# Edits to a minibinder against an anti-anti-sigma factor

The target is the anti-anti-sigma factor from Nonomuraea pusilla, possibly a single domain of it.

Target sequence: MTAAGAGRRGAPAGTAPSCHLLHADDLVRVTCTRGSGPSVVRLAGEVDASNAAEVGRALARARQIDELIVLDAAGLAFVDVAGVRTLARFCREGWTRLDNVPPRMMRLLRVLNWPLV

Starting binder: RRRIRRYLNNLAQILKEVLAQGRDDTEEIAEEIKNQLKRLDKSDPDIMSLYEKVSYALERGSSLSTVLSVVIAFLRRQ

Predicted complex (target, then binder):
Amino acid sequence: MTAAGAGRRGAPAGTAPSCHLLHADDLVRVTCTRGSGPSVVRLAGEVDASNAAEVGRALARARQIDELIVLDAAGLAFVDVAGVRTLARFCREGWTRLDNVPPRMMRLLRVLNWPLV
Amino acid sequence: RRRIRRYLNNLAQILKEVLAQGRDDTEEIAEEIKNQLKRLDKSDPDIMSLYEKVSYALERGSSLSTVLSVVIAFLRRQ
């Protein structure tokens, strides 16, 4: 038996990792998965000026529960300046790790001179 | 098309922010502008014309405010 089997079994059935929908609209879903490590907030879809404020509030709700957040942008298909501003502000306001940032978003952050911190 | 307008609005916002910062590091910004426009060149003659106008302005070293004006004029004609 390798060490891989026991330690990586998902949460027990009665305490399975919680997956909560923080926000959903026609463009984006924001979910939060809580478990033994830091909470993981996932963005799936598109963030622009029409929903950036709601996304920001959803992120703030996740931080009220867990100070350490991993923000996973792998599912982020589109983001404009309003979206990038909202995400960058969230990352600056607390202990946040931003994962799977699309290369295009990284270029936008550089062009806009908005470093991730 | 809505997707095209959305991308062009995003480009205009990038240009507005860079201009508000007083930036004149045009080579890196010009490369990003061209990358943004390449995502729109889907055989639409109006988009190709926009791409050509912006590329020409960038090659001549035109200011970013000139590029922004070209993008805004295109958006108004939609």

None of the binders described here has been made or tested: their structures are modelled, and every effect on binding is a prediction.

## Glutamate 17 to isoleucine, arginine 23 to glutamate, asparagine 35 to arginine

The first template is the starting binder. The mutant with glutamate 17 to isoleucine, arginine 23 to glutamate and asparagine 35 to arginine is predicted to bind the target worse, so the template stays. In the template, Glu17 on helix 1 lies against the target's Leu112 and Trp114, Arg23 in the following loop hydrogen-bonds to the backbone of target Val111, and Asn35 on helix 2 only grazes target Arg107. The mutant's pose is too uncertain to show what replaces these contacts. One plausible cost is Arg23's hydrogen bond, which the shorter, oppositely charged glutamate may not restore.

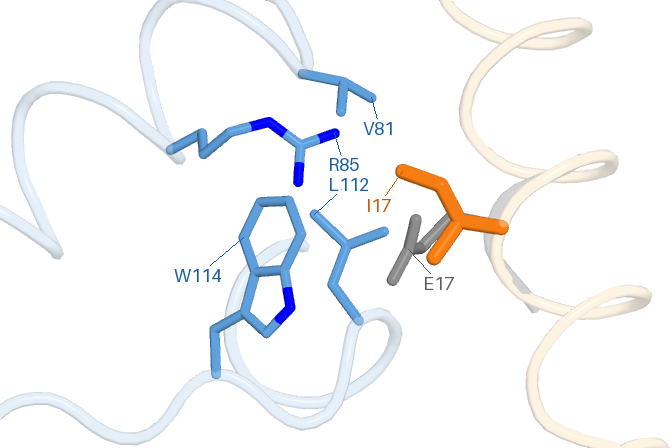
Glutamate 17 to isoleucine, laid onto the template's pose, with the old side chain in gray, the new one in orange and target residues Val81, Arg85, Leu112 and Trp114 in blue. Only one of the repeated predictions is pictured each time, with dashes for its possible hydrogen bonds; some don't hold up in repeat predictions, and the text doesn't count them.

## Tyrosine 7 to phenylalanine, arginine 23 to alanine, asparagine 35 to serine

If you make tyrosine 7 to phenylalanine, arginine 23 to alanine and asparagine 35 to serine in this binder, predicted binding to the target goes down. The template is kept. Tyr7, on helix 1, rests on target Phe78; phenylalanine keeps the aromatic ring and loses only the hydroxyl. Arg23 again loses its side chain's hydrogen bond to the Val111 backbone, and here the reason is plainer, because alanine has no polar group to offer. That loss may contribute, but the mutant has no reliable pose and the three edits can't be separated.

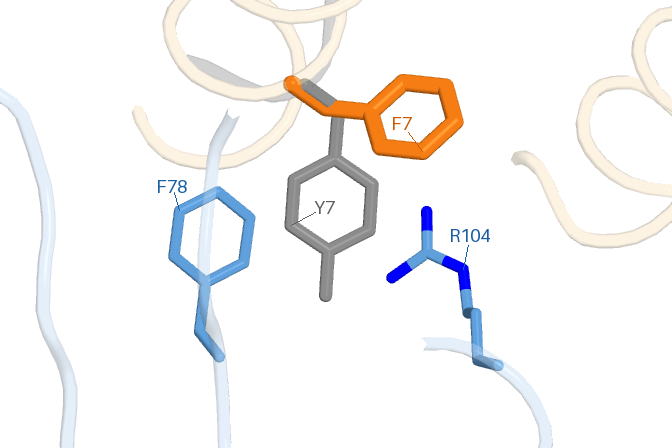
Tyrosine 7 to phenylalanine, laid onto the template's pose, near target residues Phe78 and Arg104.

## Arginine 6 to lysine, arginine 23 to isoleucine, arginine 39 to glutamine

Against the target, the mutant with arginine 6 to lysine, arginine 23 to isoleucine and arginine 39 to glutamine is predicted to perform worse than the template, which carries on unchanged. Arg6, on helix 1, forms salt bridges with target Glu46 and Asp48 and lies on Phe78. Lysine keeps the positive charge, so that pairing could in principle survive. Isoleucine 23, however, can't make arginine's hydrogen bond to the Val111 backbone, a likely cost. Arg39, on helix 2, sits against target Arg104, a like charge, so its replacement seems a less obvious source of harm. No dependable pose is available to check any of this.

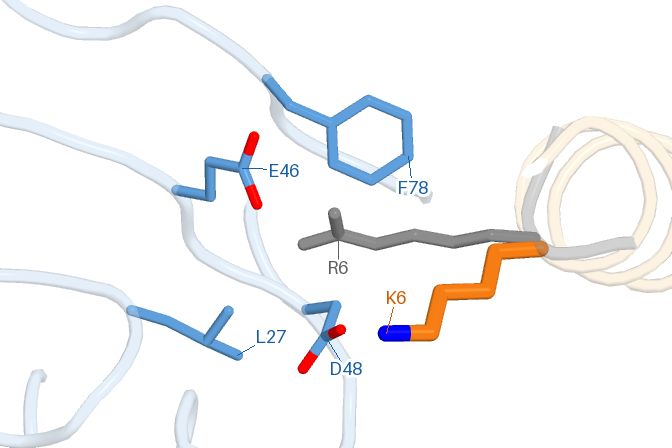
Arginine 6 to lysine, laid onto the template's pose, near target residues Leu27, Glu46, Asp48 and Phe78.

## Asparagine 10 to leucine, glutamate 32 to aspartate, asparagine 35 to glutamine

Assuming the binder acquires asparagine 10 to leucine, glutamate 32 to aspartate and asparagine 35 to glutamine, its complex with the target is predicted to be about as stable as before. With nothing gained, the template stays. Asn10, on helix 1, touches target Asp80 and hydrogen-bonds to the backbone of Val81, while Glu32, on helix 2, lies against Val111. Leucine's side chain can't hydrogen-bond, so that loss is presumably either affordable or offset by something else in the trio. Aspartate at least preserves the negative charge at 32. The mutant's own contacts remain unclear.

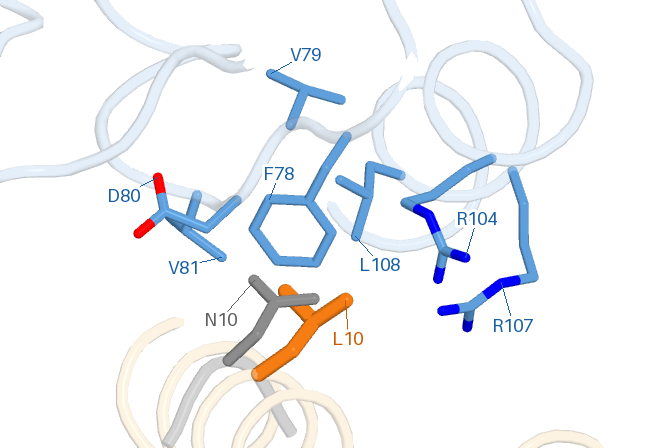
Asparagine 10 to leucine, near target residues Phe78, Val79, Asp80, Val81, Arg104, Arg107 and Leu108.

## Tyrosine 7 to asparagine, isoleucine 14 to leucine, valine 18 to alanine

The combination of tyrosine 7 to asparagine, isoleucine 14 to leucine and valine 18 to alanine appears detrimental to predicted binding, and the template is retained. All three residues are on helix 1. Tyr7 covers target Phe78, Ile14 packs against Leu108, and Val18 makes only a slight contact with Val111. Asparagine is small and polar, a poor substitute for an aromatic ring beside a phenylalanine, which may account for part of the drop. Leucine 14 is still greasy and alanine 18 merely smaller, but the mutant's pose is too doubtful to apportion blame.

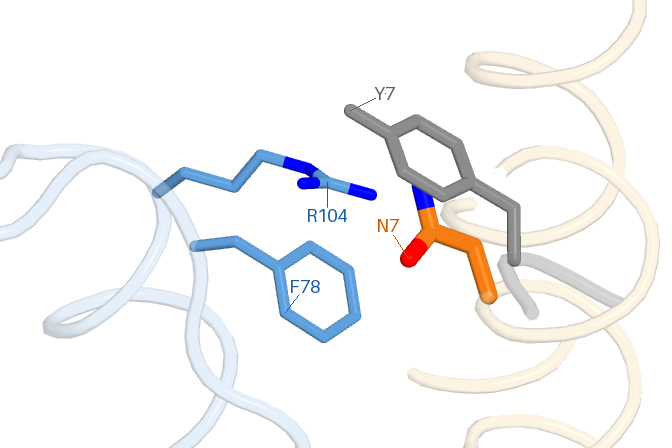
Tyrosine 7 to asparagine, laid onto the template's pose, near target residues Phe78 and Arg104.

## Glutamine 13 to serine, arginine 39 to methionine, lysine 53 to glutamate

The binder bearing glutamine 13 to serine, arginine 39 to methionine and lysine 53 to glutamate is predicted to outperform the template, and it becomes the new one. On helix 1, Ser13 still touches target Val81, as Gln13 did. On helix 2, Arg39 had lain against the like-charged Arg104; Met39 has no lasting contact with the target. Relief from that repulsion is a reasonable inference, though glutamine 39 would also have provided it, and that edit came in a losing trio. Residue 53, on helix 3, has no steady target contact before or after.

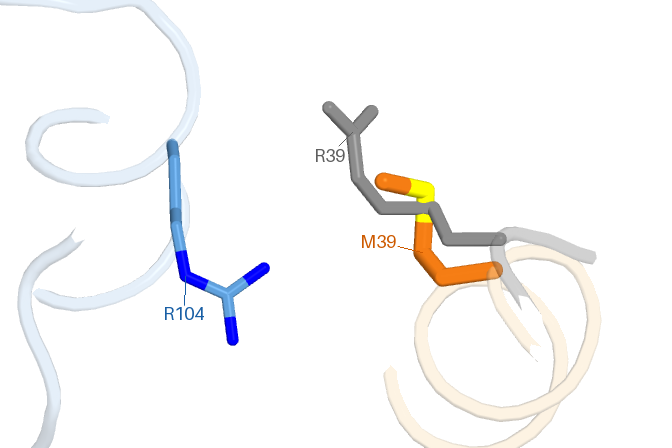
Arginine 39 to methionine, near target residue Arg104.

## Arginine 1 to serine, glutamine 36 to asparagine, serine 69 to lysine

The mutant with arginine 1 to serine, glutamine 36 to asparagine and serine 69 to lysine is predicted to bind the target better, so it replaces the template. The contacts only partly explain why. On helix 2, Gln36 had hydrogen-bonded to target Arg104, whereas the shorter Asn36 scarcely reaches it, which looks like a loss. Elsewhere, unedited Ile14 now also packs on Val81, and Glu32 on Leu108. Residues 1, near the start of the chain, and 69, on helix 4, have no steady contact with the target in either version.

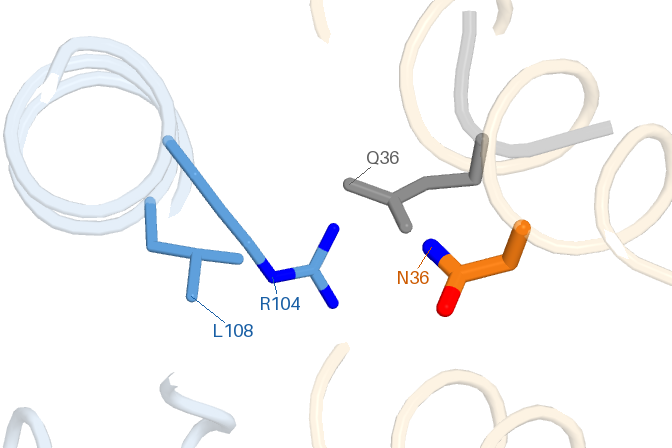
Glutamine 36 to asparagine, near target residues Arg104 and Leu108.

## Arginine 6 to isoleucine, asparagine 10 to glycine, glutamate 28 to leucine

If you make arginine 6 to isoleucine, asparagine 10 to glycine and glutamate 28 to leucine in this binder, predicted binding to the target goes down sharply. The template stays. Ile6 still touches target Asp48 and Phe78 but gives up Arg6's salt bridges to Glu46 and Asp48. Gly10, with no side chain, loses the hydrogen bond to the Val81 backbone. On helix 2, Leu28 swaps a salt bridge with Arg110 for packing on Val111. New contacts do appear, from Arg2 to Leu27 and from Glu32 to Arg104, but they probably don't repay so much lost polar pairing.

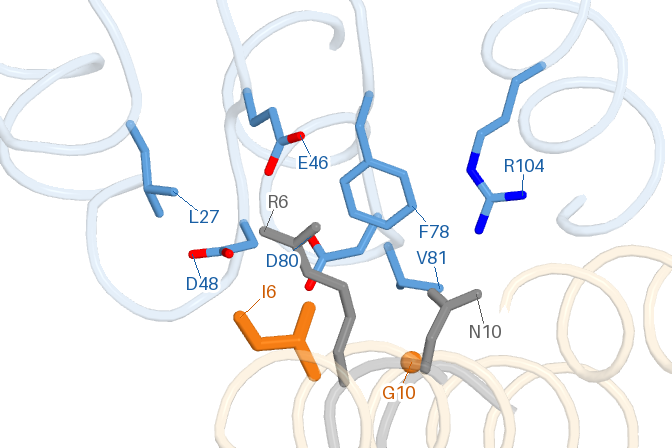
Arginine 6 to isoleucine and asparagine 10 to glycine, near target residues Leu27, Glu46, Asp48, Phe78, Asp80, Val81 and Arg104.

## Leucine 64 to asparagine

Against the target, the mutant with leucine 64 to asparagine is predicted to perform better than the template, and it is carried forward. This edit stands alone, so the predicted gain belongs to it, yet residue 64, on helix 4, has no steady contact with the target as either leucine or asparagine. The one change at the interface is that Ile29, on helix 2, now packs on target Val111. Any benefit must therefore be indirect, and the contacts don't reveal how it arises.

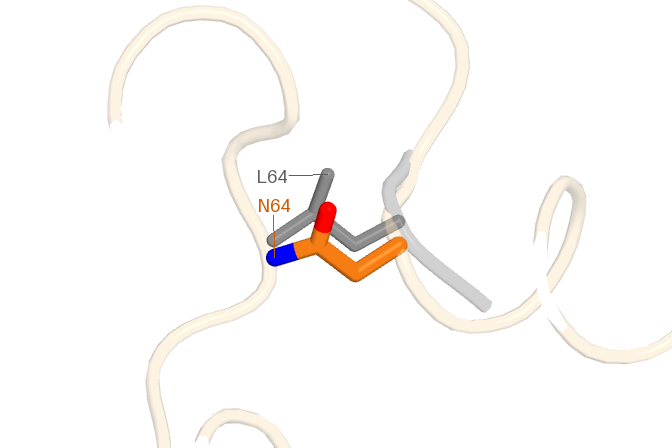
Leucine 64 to asparagine, with no target residue close enough to be drawn.

## Arginine 2 to tyrosine, asparagine 10 to arginine, glutamate 17 to methionine

Assuming the binder acquires arginine 2 to tyrosine, asparagine 10 to arginine and glutamate 17 to methionine, its complex with the target is predicted to be far less stable. The template is kept. Tyr2 makes only a glancing contact with target Leu27. Arg10 keeps hold of Asp80, adds Phe78, and hydrogen-bonds to the backbone of Val79 instead of Val81. Met17 still covers Leu112 and Trp114 but, being uncharged, can't keep Glu17's salt bridge with Arg85, a likely part of the cost. Glu17's hydrogen bond to Trp114 goes too, as does Ile14's contact with Leu112.

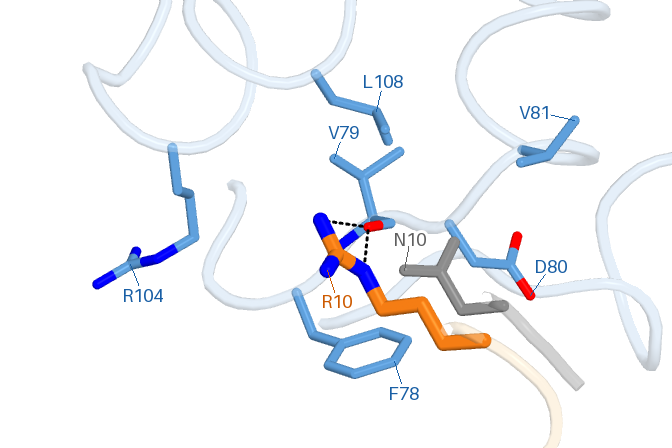
Asparagine 10 to arginine, near target residues Phe78, Val79, Asp80, Val81, Arg104 and Leu108.

## Valine 18 to methionine, asparagine 35 to isoleucine, asparagine 36 to aspartate

The trio of valine 18 to methionine, asparagine 35 to isoleucine and asparagine 36 to aspartate appears strongly detrimental to predicted binding, so the template doesn't change. The contacts don't explain the size of the drop. Asp36 even gains a salt bridge with target Arg104, where Asn36 had hardly touched it. Ile35 grazes Arg107 much as Asn35 did, and Met18 loses only a faint contact with Val111. The lesson is a modest one: a new salt bridge does not guarantee a better prediction.

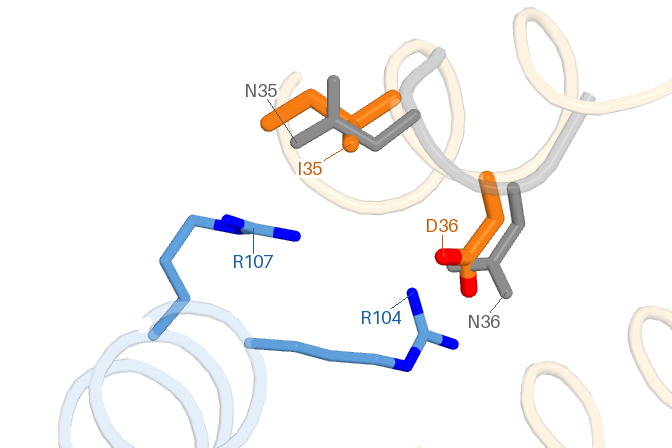
Asparagine 36 to aspartate and asparagine 35 to isoleucine, near target residues Arg104 and Arg107.

## Glutamate 32 to asparagine

The binder bearing glutamate 32 to asparagine is predicted to underperform the template by a wide margin, and the template stays. Because this is a single edit, the predicted loss can be assigned to it. In the template, Glu32, on helix 2, forms a salt bridge with target Arg107 and packs on Val111. Asparagine is close in shape but has no charge, so it can't form that salt bridge, the likeliest reason for the fall. Where Asn32 settles is not reliably modelled.

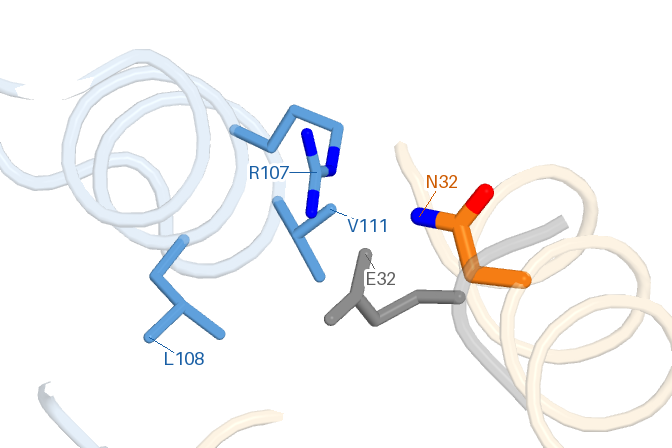
Glutamate 32 to asparagine, laid onto the template's pose, near target residues Arg107, Leu108 and Val111.

## Arginine 3 to lysine, arginine 6 to glutamine, serine 62 to lysine

The mutant with arginine 3 to lysine, arginine 6 to glutamine and serine 62 to lysine is predicted to bind the target better, and it becomes the template. On helix 1, Lys3 gains a salt bridge with target Glu46, where Arg3 had no steady contact. Gln6 replaces Arg6's salt bridges with hydrogen bonds to Glu46 and Asp48 and still lies on Phe78. The acidic patch thus keeps a positively charged partner, which may help. Ile14 loses its contact with Leu112, and residue 62, in a loop, stays clear of the target.

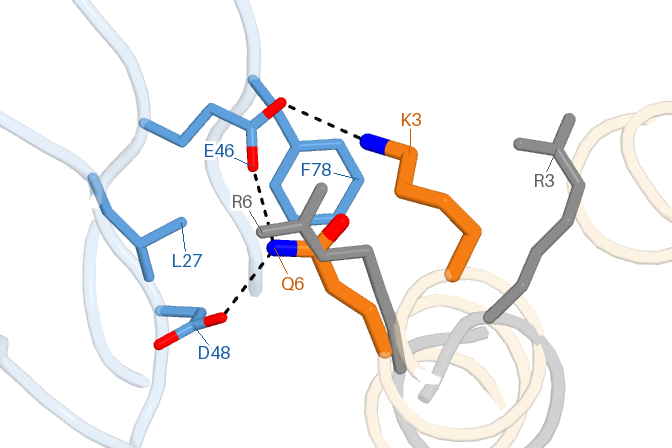
Arginine 6 to glutamine and arginine 3 to lysine, near target residues Leu27, Glu46, Asp48 and Phe78.

## Glutamate 32 to asparagine, asparagine 35 to glutamate, leucine 58 to isoleucine

If you make glutamate 32 to asparagine, asparagine 35 to glutamate and leucine 58 to isoleucine in this binder, predicted binding to the target falls a long way. The template is retained. Asn32 again lacks the charge that Glu32 uses to pair with target Arg107, which fits the result of that edit on its own. Glu35 puts a negative charge near the same arginine, but evidently not enough to rescue the mutant. Leu58, on helix 3, has no steady target contact. The pose is unreliable, so the parts played by 35 and 58 stay open.

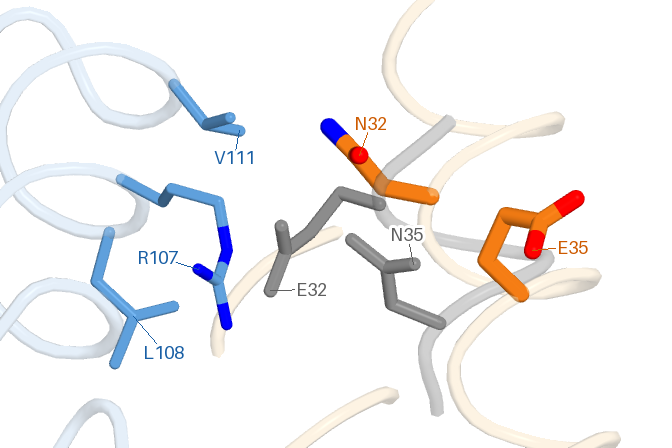
Glutamate 32 to asparagine and asparagine 35 to glutamate, laid onto the template's pose, near target residues Arg107, Leu108 and Val111.

## Glutamine 6 to methionine

Against the target, the mutant with glutamine 6 to methionine is predicted to perform worse than the template, which remains in place. The edit is alone, so the comparison is clean. Met6 keeps the packing on target Phe78 but loses Gln6's hydrogen bonds to Glu46 and Asp48, and the neighboring salt bridge from Lys3 to Glu46 disappears as well. A nonpolar side chain has nothing to offer two acids, which probably explains the decline.

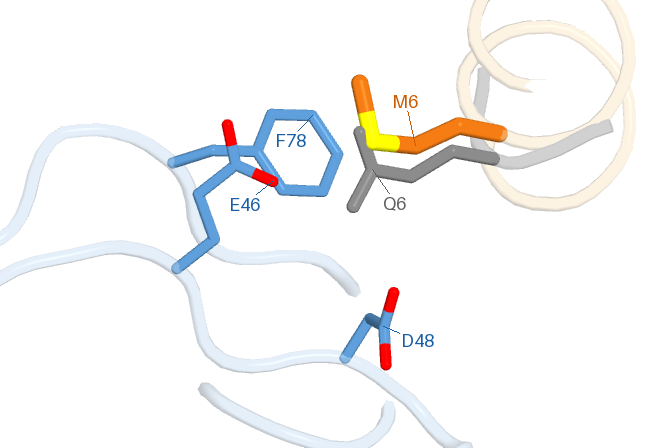
Glutamine 6 to methionine, near target residues Glu46, Asp48 and Phe78.

## Isoleucine 14 to threonine, glutamate 17 to lysine, glutamate 32 to aspartate

Assuming the binder acquires isoleucine 14 to threonine, glutamate 17 to lysine and glutamate 32 to aspartate, its complex with the target is predicted to be far less stable, and the template stands. Thr14 is smaller and more polar than the isoleucine that packs on target Leu108. Asp32 keeps its charge but is shorter than the glutamate that pairs with Arg107. Lys17 reverses the charge that faces Arg85, so repulsion there is a plausible cause. With no trustworthy pose, the shares can't be divided.

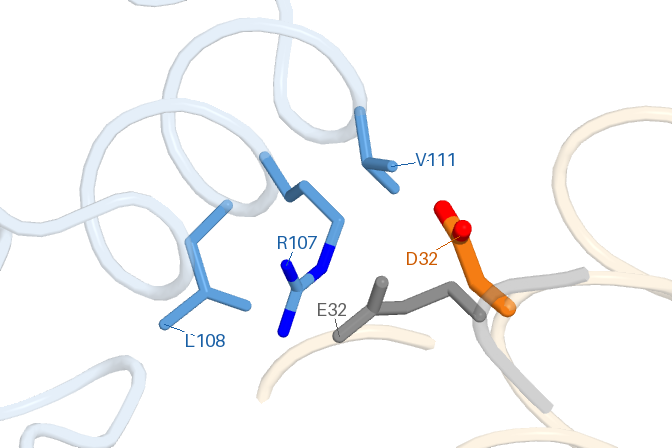
Glutamate 32 to aspartate, laid onto the template's pose, near target residues Arg107, Leu108 and Val111.

## The best design

The best design is the mutant that brought in Lys3, Gln6 and Lys62, on top of the earlier edits at 1, 13, 36, 39, 53, 64 and 69. It is predicted to bind far better than the starting binder, with a confidently modelled interface.

Final binder: SRKIRQYLNNLASILKEVLAQGRDDTEEIAEEIKNNLKMLDKSDPDIMSLYEEVSYALERGKSNSTVLKVVIAFLRRQ

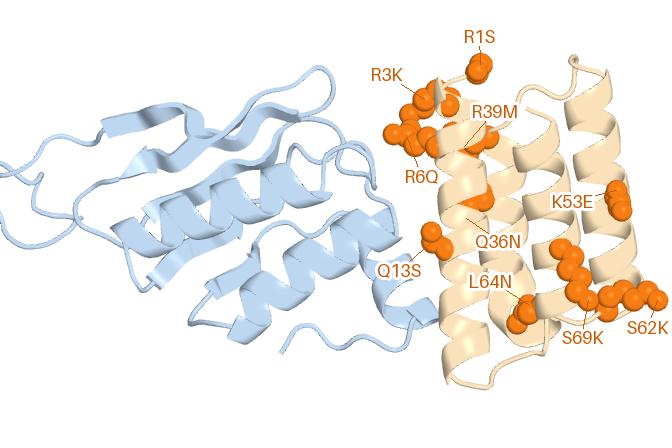
The whole final complex, with the target in pale blue, the binder in pale orange and the side chains that differ from the start as orange spheres.

## What this target wants from a binder

The predictions favor a helix 1 that matches the target's surface in stages. Near its start, the acids Glu46 and Asp48 call for polar or positive partners: Lys3 and Gln6 serve in the best design, and the nonpolar Met6 is worse on its own. Position 7 seems to want tyrosine over Phe78, and position 14 isoleucine over Leu108, though their replacements were only tried in groups. Position 10 is less clear: leucine came in a neutral trio, glycine and arginine in much worse ones.

Glutamate suits position 17, where it meets Arg85, Leu112 and Trp114; isoleucine, methionine and lysine all came in losing groups. Arg23, bonded to the Val111 backbone, has the same kind of support, since glutamate, alanine and isoleucine all came in losing trios.

On helix 2, Glu32 has the firmest case. It pairs with Arg107, and losing its charge to asparagine is predicted to be very costly even as a lone edit. Aspartate there is unresolved, neutral in one group and much worse in another. Near Arg104, methionine at 39 and asparagine at 36 both came with gains, so a strong contact with that arginine doesn't seem to be required.

What to avoid, then, is a nonpolar residue facing Glu46 and Asp48, a neutral one facing Arg107 and, more tentatively, a positive one facing Arg85. Positions away from the interface still deserve attention: asparagine 64 is predicted to help without touching the target, for reasons the contacts leave open.